# Antibody Fv variants against beta-L-arabinobiosidase

The target was beta-L-arabinobiosidase (hypBA2) from Bifidobacterium longum subsp. longum.

Target sequence: TNVDSASKSTTNVAKDADVTGTTYAEKDTNYPAKNAVDGKTVMESFWGTKGSENKTDTLNIKFKDGKQKIDDIRLYFYQSSSSQTISGYAEPANYKLEYQKDDGTWAPIADQVRTPNYAGANYNRIQFTPVETTTIRVTFTPQAGMAVGVKEIEAYNT

Starting Fv, numbered sequentially along each chain: VH: QVQLVQSGAEVKKPGASVKVSCKAFGYTFTSYRLHWVRQAPGQGLEWVGWIYPNSGNTNYAQKFQGRVTMTRDTSISTAYMELSRLRSDDTAVYYCARIWHTYEAFDIWGQGTMVTVSS VL: DIQMTQSPSSVSASVGDRVTIACRASESIATSLNWYQQRPGKAPQLLIYAASYLQSGVPSRFSGSGSGTDFTLTINSLQPEDFATYYCQQQWAYPYTFGGGTKLEIK

Folding the sequences together gives this model.
Amino acid sequence: TNVDSASKSTTNVAKDADVTGTTYAEKDTNYPAKNAVDGKTVMESFWGTKGSENKTDTLNIKFKDGKQKIDDIRLYFYQSSSSQTISGYAEPANYKLEYQKDDGTWAPIADQVRTPNYAGANYNRIQFTPVETTTIRVTFTPQAGMAVGVKEIEAYNT
Amino acid sequence: QVQLVQSGAEVKKPGASVKVSCKAFGYTFTSYRLHWVRQAPGQGLEWVGWIYPNSGNTNYAQKFQGRVTMTRDTSISTAYMELSRLRSDDTAVYYCARIWHTYEAFDIWGQGTMVTVSS
Amino acid sequence: DIQMTQSPSSVSASVGDRVTIACRASESIATSLNWYQQRPGKAPQLLIYAASYLQSGVPSRFSGSGSGTDFTLTINSLQPEDFATYYCQQQWAYPYTFGGGTKLEIK
Repeated sequence: TNVDSASKSTTNVAKDADVTGTTYAEKDTNYPAKNAVDGKTVMESFWGTKGSENKTDTLNIKFKDGKQKIDDIRLYFYQSSSSQTISGYAEPANYKLEYQKDDGTWAPIADQVRTPNYAGANYNRIQFTPVETTTIRVTFTPQAGMAVGVKEIEAYNT
Repeated sequence: QVQLVQSGAEVKKPGASVKVSCKAFGYTFTSYRLHWVRQAPGQGLEWVGWIYPNSGNTNYAQKFQGRVTMTRDTSISTAYMELSRLRSDDTAVYYCARIWHTYEAFDIWGQGTMVTVSS
Repeated sequence: DIQMTQSPSSVSASVGDRVTIACRASESIATSLNWYQQRPGKAPQLLIYAASYLQSGVPSRFSGSGSGTDFTLTINSLQPEDFATYYCQQQWAYPYTFGGGTKLEIK
């Protein structure tokens, strides 16, 4: 219904998700992966890849409530502004979205409309043909000389 | 109607430089990174790098670092690739190609520019 | 750098045949693989993106499959216009790299 659909579209199913399987999650970072799903888009709460020697790093998001229907992902990137202790972060050069199928294999999310169409400096909205899945993952390629910081990833059924 | 049109063939001597242009039509030039890919005669494809026309930012394959410069002029929707200190093994067709950011796929290619390096 | 190995380097086949071209990555690239067709004297054209999705306007006789390190391009019911060289390309990490190509000749 009109009002009920608006209420359902405001439910972020990625909040407090299990981030097990995320590369460069906690071992050598001061900004652990759980910060990307804690429901906070403020600057001090982000997953950071500074120091990673991986060519790419992948954030793995297993929804706490199991299988969900989603069609809308929102990505919030951290950018270094003025502090030397958290310097070296910028939006990625690109990011790739996948969902896990029922048989455990991964597929790219089809029919994506990205706003903006490149990796935006702060906020990115990705709308797509709905998928039903327990788990999504996002793989980030950093810009040369920079690391990727993810303040939040959100997932909705809109 | 979306297309990339490149400058004409070039013949150069070893040690010289070449500058190839790539003009975009039918889409917003500043919204897509432009990549350069080359193909030596009878050989496969080799990635050279990209430029993002909005910012002018570039990313070059290590093999070309120090010899390639990519620039653009947003007022005429044109990108340029300059390769210096040419040698005979730089002889190739040089393509510009638009990247489809979502899937990092080259969905529009220029017609190619043959650059021949010979003494 | 991620090395992409294509096989075979060439294949001869008849109209109506099914042809399969293999592409192997030196490390896992998930589904970050694209396929291109290049006709003689022409620029490459995108056929398949993200391992298995057909670009708009590509005939349904083309299909792609695979994930991780092993990928295939299949052409069902080969047509005369399919004479070309086919390249895979990984888009997982810079530098983007291509397979060596597979030249398809129609008998």

Nothing was measured at the bench, and all structures and changes in binding were computed predictions.

## 1. Light Q91A

The swap light Q91A, in CDR-L3, sent predicted affinity sharply down. Glutamine and alanine both hydrogen-bonded to target K96 through their backbone, so the direct contact did not explain the fall. Elsewhere, heavy R33 lost its hydrogen bond to the backbone of target A93. A methyl group may have been too small to support the surrounding loops. The starting Fv remained the working design.

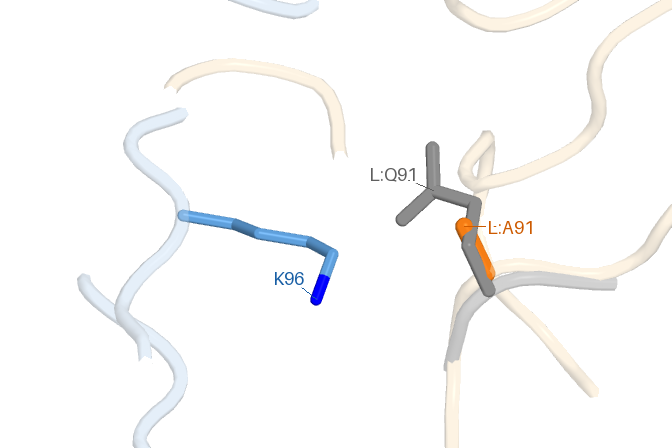
Light Q91A beside target K96, with the old side chain in gray, the new one in orange and the target in blue. Here and below, any dashes link polar atoms that lie close in one sampled model; the text counts only contacts that most of the models share.

## 2. Heavy R33M

Heavy R33M, in CDR-H1, left predicted affinity about level and was not kept. Arginine had rested against target A93 and hydrogen-bonded to its backbone, whereas methionine only grazed target A93 and Y118. Other contacts shifted both ways: heavy Y32 met target N117, while heavy T102 stopped packing against target R114. Arginine's charge and hydrogen bond therefore appeared dispensable.

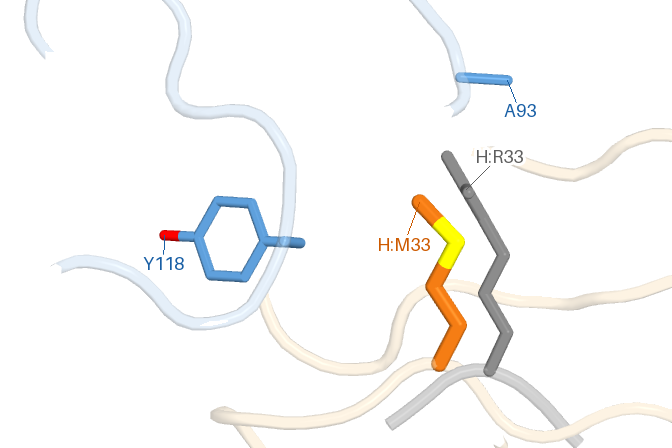
Heavy R33M with target A93 and Y118.

## 3. Light Q91T

Light Q91T outperformed the working design in silico and was carried forward. The backbone hydrogen bond to target K96 persisted, and heavy E104 now also lay against that lysine. Since glutamine, alanine and threonine all made the same bond, the difference probably lay in loop support. Threonine's compact, branched side chain may have braced CDR-L3 better than flexible glutamine or tiny alanine.

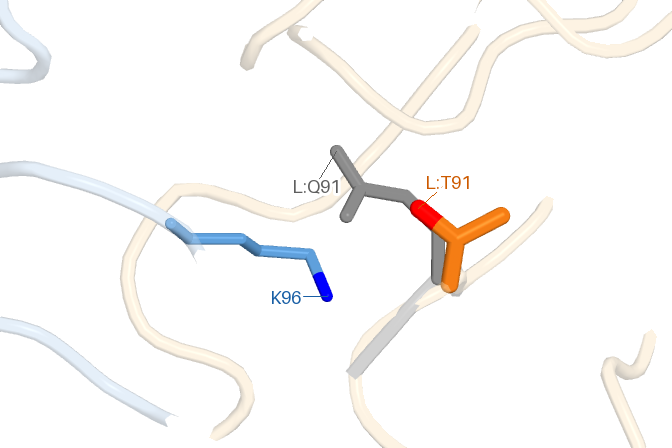
Light Q91T next to target K96.

## 4. Heavy R33M, light T91D and light Y94Q

Combining heavy R33M with light T91D and Y94Q gave a variant far inferior by the score. It could not be placed reliably on the target, so its contacts were unknown. Before the swaps, light Y94 in CDR-L3 had covered target A93 and T141, and light T91 had bonded to target K96.

Heavy R33M had been neutral alone, which cast suspicion on the light chain. Losing an aromatic surface or burying a negative charge could each have been costly, but this round did not separate them. All three swaps were dropped.

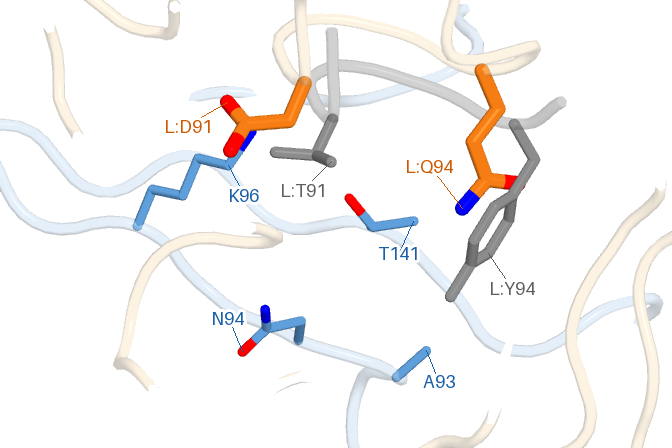
Light Y94Q and T91D with target A93, N94, K96 and T141.

## 5. Heavy W50Y and light T31I

Predicted affinity fell with heavy W50Y in CDR-H2 and light T31I in CDR-L1, and neither was retained. Both aromatic residues at heavy 50 merely brushed the target. Isoleucine widened the contact at light 31 from target P108 to E98 and A107 as well, but heavy T102 lost its packing and backbone hydrogen bond with target R114. That loss, or a hydrophobic group beside acidic target E98, may have outweighed the added surface.

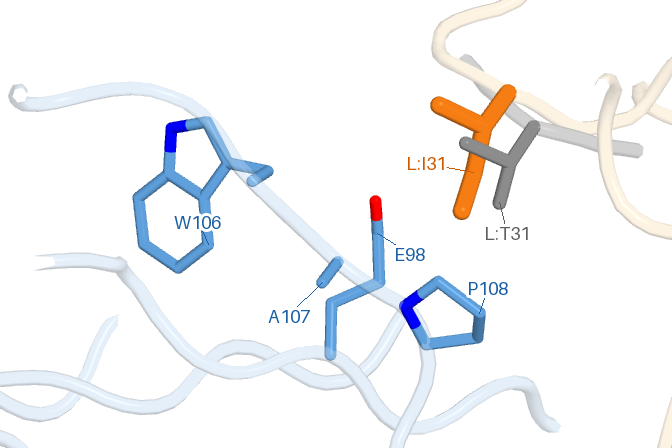
Light T31I among target E98, W106, A107 and P108.

## 6. Heavy T102A, light A30S and light T31S

The variant with heavy T102A, light A30S and light T31S was superior by the score and became the working design. In CDR-H3, alanine preserved threonine's contacts with target Q112 and R114, while neighbouring heavy Y103 gained packing and a hydrogen bond at target Q112.

In CDR-L1, light S30 offered a hydroxyl that alanine lacked and hydrogen-bonded to target E98, and light S31 stayed against target P108. Small side chains plausibly let both loops settle closer, though no single swap could be credited.

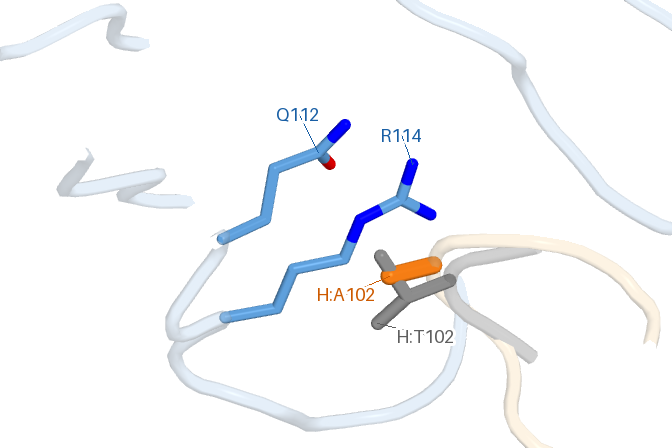
Heavy T102A beside target Q112 and R114.

## 7. Heavy Y32L and heavy R33L

The adjacent CDR-H1 swaps heavy Y32L and R33L underperformed badly in silico and were discarded. Tyrosine had leaned on target N117 and arginine had bonded to the backbone of target A93, but the leucines hardly reached those partners. Heavy H101 also lost its packing with target N117, as did heavy Y52 with target Y118. Given the earlier tolerance of methionine at heavy 33, losing the tyrosine was a plausible cause, although a poor fit of heavy L33 remained possible.

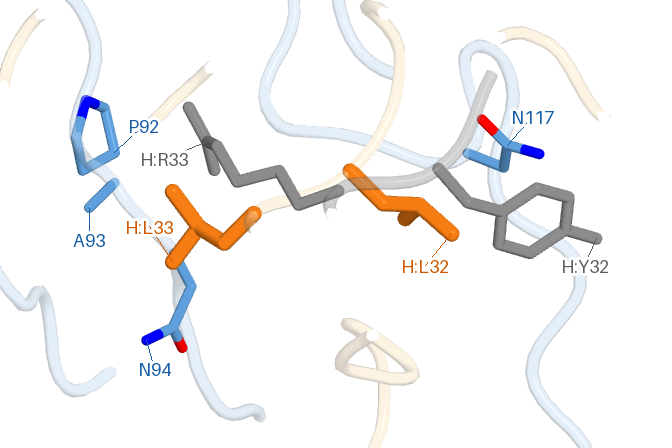
Heavy Y32L and R33L with target P92, A93, N94 and N117.

## 8. Heavy Y52N and light W92N

Heavy Y52N in CDR-H2 and light W92N in CDR-L3 together roughly tied with the working design by the score. The rings had lain against target Y118 and T139, respectively, and the smaller asparagines gave up that packing. New hydrogen bonds from light S32 and T91 to target K96 may have compensated. The pair was not adopted.

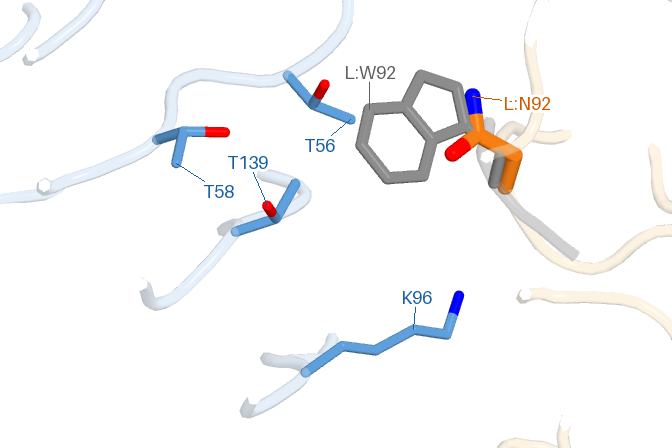
Light W92N near target T56, T58, K96 and T139.

## 9. Heavy Y52L and heavy E104V

With heavy Y52L and E104V, predicted affinity fell, so the working design stood. Leucine still met target Y118, and valine in CDR-H3 still met target N94 and K96. However, valine removed a negative charge beside that lysine, and heavy Y103 lost its hold on target Q112. Poorer charge pairing or a displaced CDR-H3 could have accounted for the decline, though neither swap was tested alone.

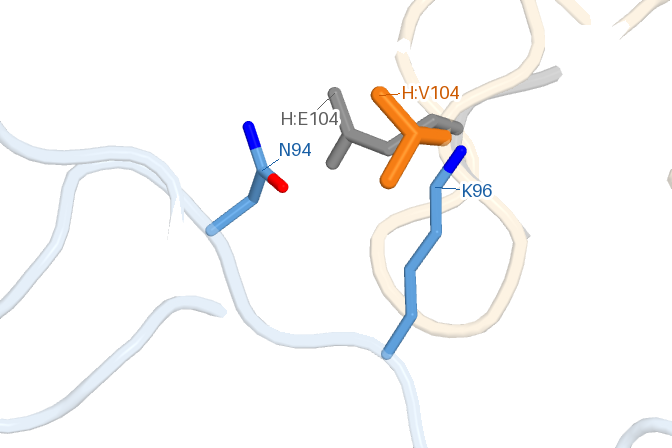
Heavy E104V with target N94 and K96.

## 10. Heavy Y52H and light A93Y

Heavy Y52H with light A93Y raised predicted affinity, and both entered the working design. Histidine kept a ring against target Y118, which also gained a hydrogen bond from heavy N54. In CDR-L3, alanine had touched only target K55, whereas tyrosine extended across target K55, T56 and T141. This broader coverage may have helped offset the lost salt bridge between light E27 and target K55, but each swap's share was unresolved.

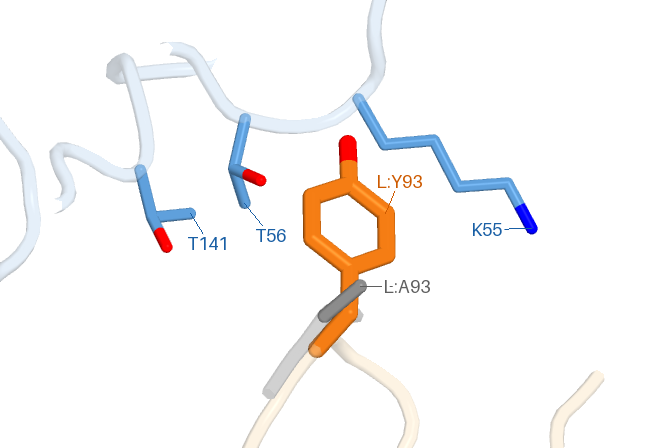
Light A93Y alongside target K55, T56 and T141.

## 11. Heavy R33F

Heavy R33F was slightly superior by the score and was kept. By this stage arginine only skimmed target A93 and N94, while phenylalanine packed against target Y118, a reasonable pairing of aromatic rings. Hydrogen bonds appeared from the heavy T30 backbone to target Y118 and from heavy N57 to target Q143. Light Y53 let go of target P108, which perhaps limited the gain.

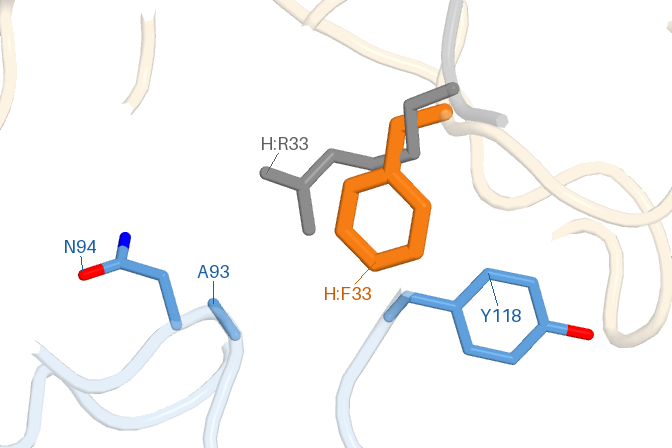
Heavy R33F with target A93, N94 and Y118.

## 12. Light W92Y

Predicted affinity fell steeply with light W92Y, so tryptophan stayed. It had packed against target K96 and T139 and made a backbone hydrogen bond to the lysine. Tyrosine made only glancing contacts, and light T91 also lost its backbone bond to target K96. A new salt bridge from heavy E104 to that lysine did not rescue the variant.

Size alone was an unlikely explanation, because the smaller asparagine had been tolerated in round 8. That variant, in a different background, had gained light-chain hydrogen bonds to target K96, whereas this one lost them.

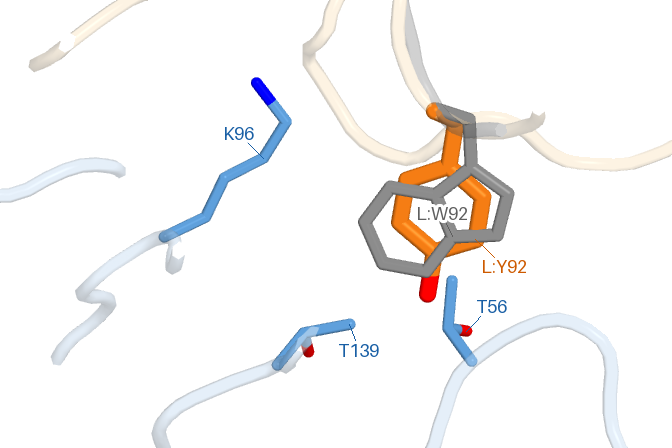
Light W92Y beside target T56, K96 and T139.

## 13. Light S31I

Light S31I underperformed in silico and was set aside. Both residues contacted target P108, and light Y53 regained its contacts there, but light S32 slipped off target K96. This single swap echoed round 5, suggesting that a bulky hydrophobic side chain suited this part of CDR-L1 less well than a small polar one.

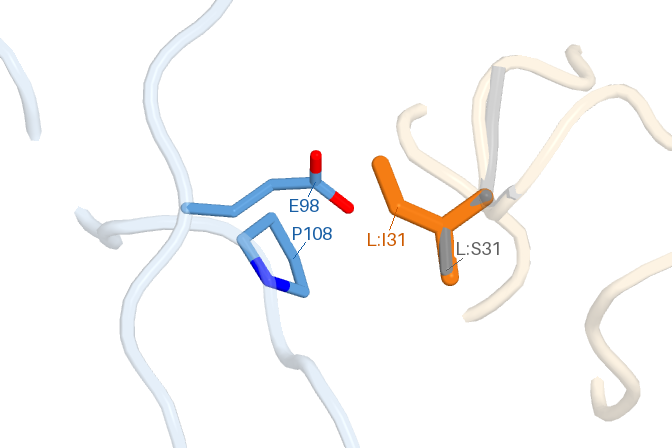
Light S31I near target E98 and P108.

## 14. Heavy H52I

Heavy H52I made no appreciable difference to predicted affinity. Isoleucine took over histidine's packing against target Y118, suggesting that a ring was not required. Heavy W50 and N57 lost their respective contacts with target A93 and Q143 at little apparent cost. The working design retained histidine.

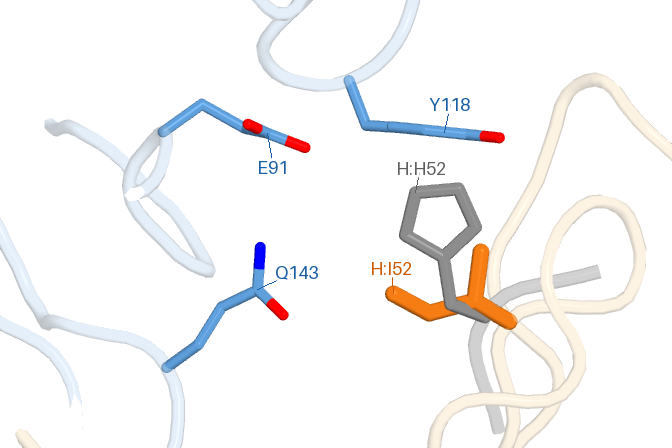
Heavy H52I with target E91, Y118 and Q143.

## The final design and what the predictions favored

The best design was the one from round 11, far superior to the start by the score and with a confidently modelled interface. It carried heavy R33F, Y52H and T102A, and light A30S, T31S, Q91T and A93Y.

Final sequence: VH: QVQLVQSGAEVKKPGASVKVSCKAFGYTFTSYFLHWVRQAPGQGLEWVGWIHPNSGNTNYAQKFQGRVTMTRDTSISTAYMELSRLRSDDTAVYYCARIWHAYEAFDIWGQGTMVTVSS VL: DIQMTQSPSSVSASVGDRVTIACRASESISSSLNWYQQRPGKAPQLLIYAASYLQSGVPSRFSGSGSGTDFTLTINSLQPEDFATYYCQQTWYYPYTFGGGTKLEIK

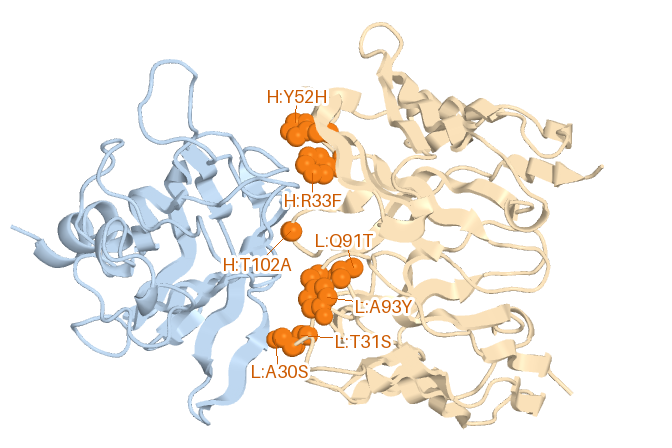
The final complex, with the target in pale blue, the binder in pale orange and side chains that differ from the start as orange spheres.

On the heavy chain, the predictions favored packing around target N117 and Y118: tyrosine at 32, phenylalanine by a small margin at 33, and histidine or isoleucine at 52. In CDR-H3, alanine sufficed at heavy 102, while heavy Y103 hydrogen-bonded to the backbone of target I109, D111 and Q112, and heavy E104 lay against target N94.

On the light chain, they favored threonine at 91 and tryptophan at 92, both holding target K96 through backbone bonds. Tyrosines at light 93 and 94 covered target K55 and T141, respectively, and small serines at light 30 and 31 faced target E98 and P108.

The clearest things to avoid were alanine at light 91, tyrosine at light 92 and isoleucine at light 31. Leucines at heavy 32 and 33, valine at heavy 104, aspartate at light 91 and glutamine at light 94 were disfavored only within combinations, so their individual costs remained uncertain.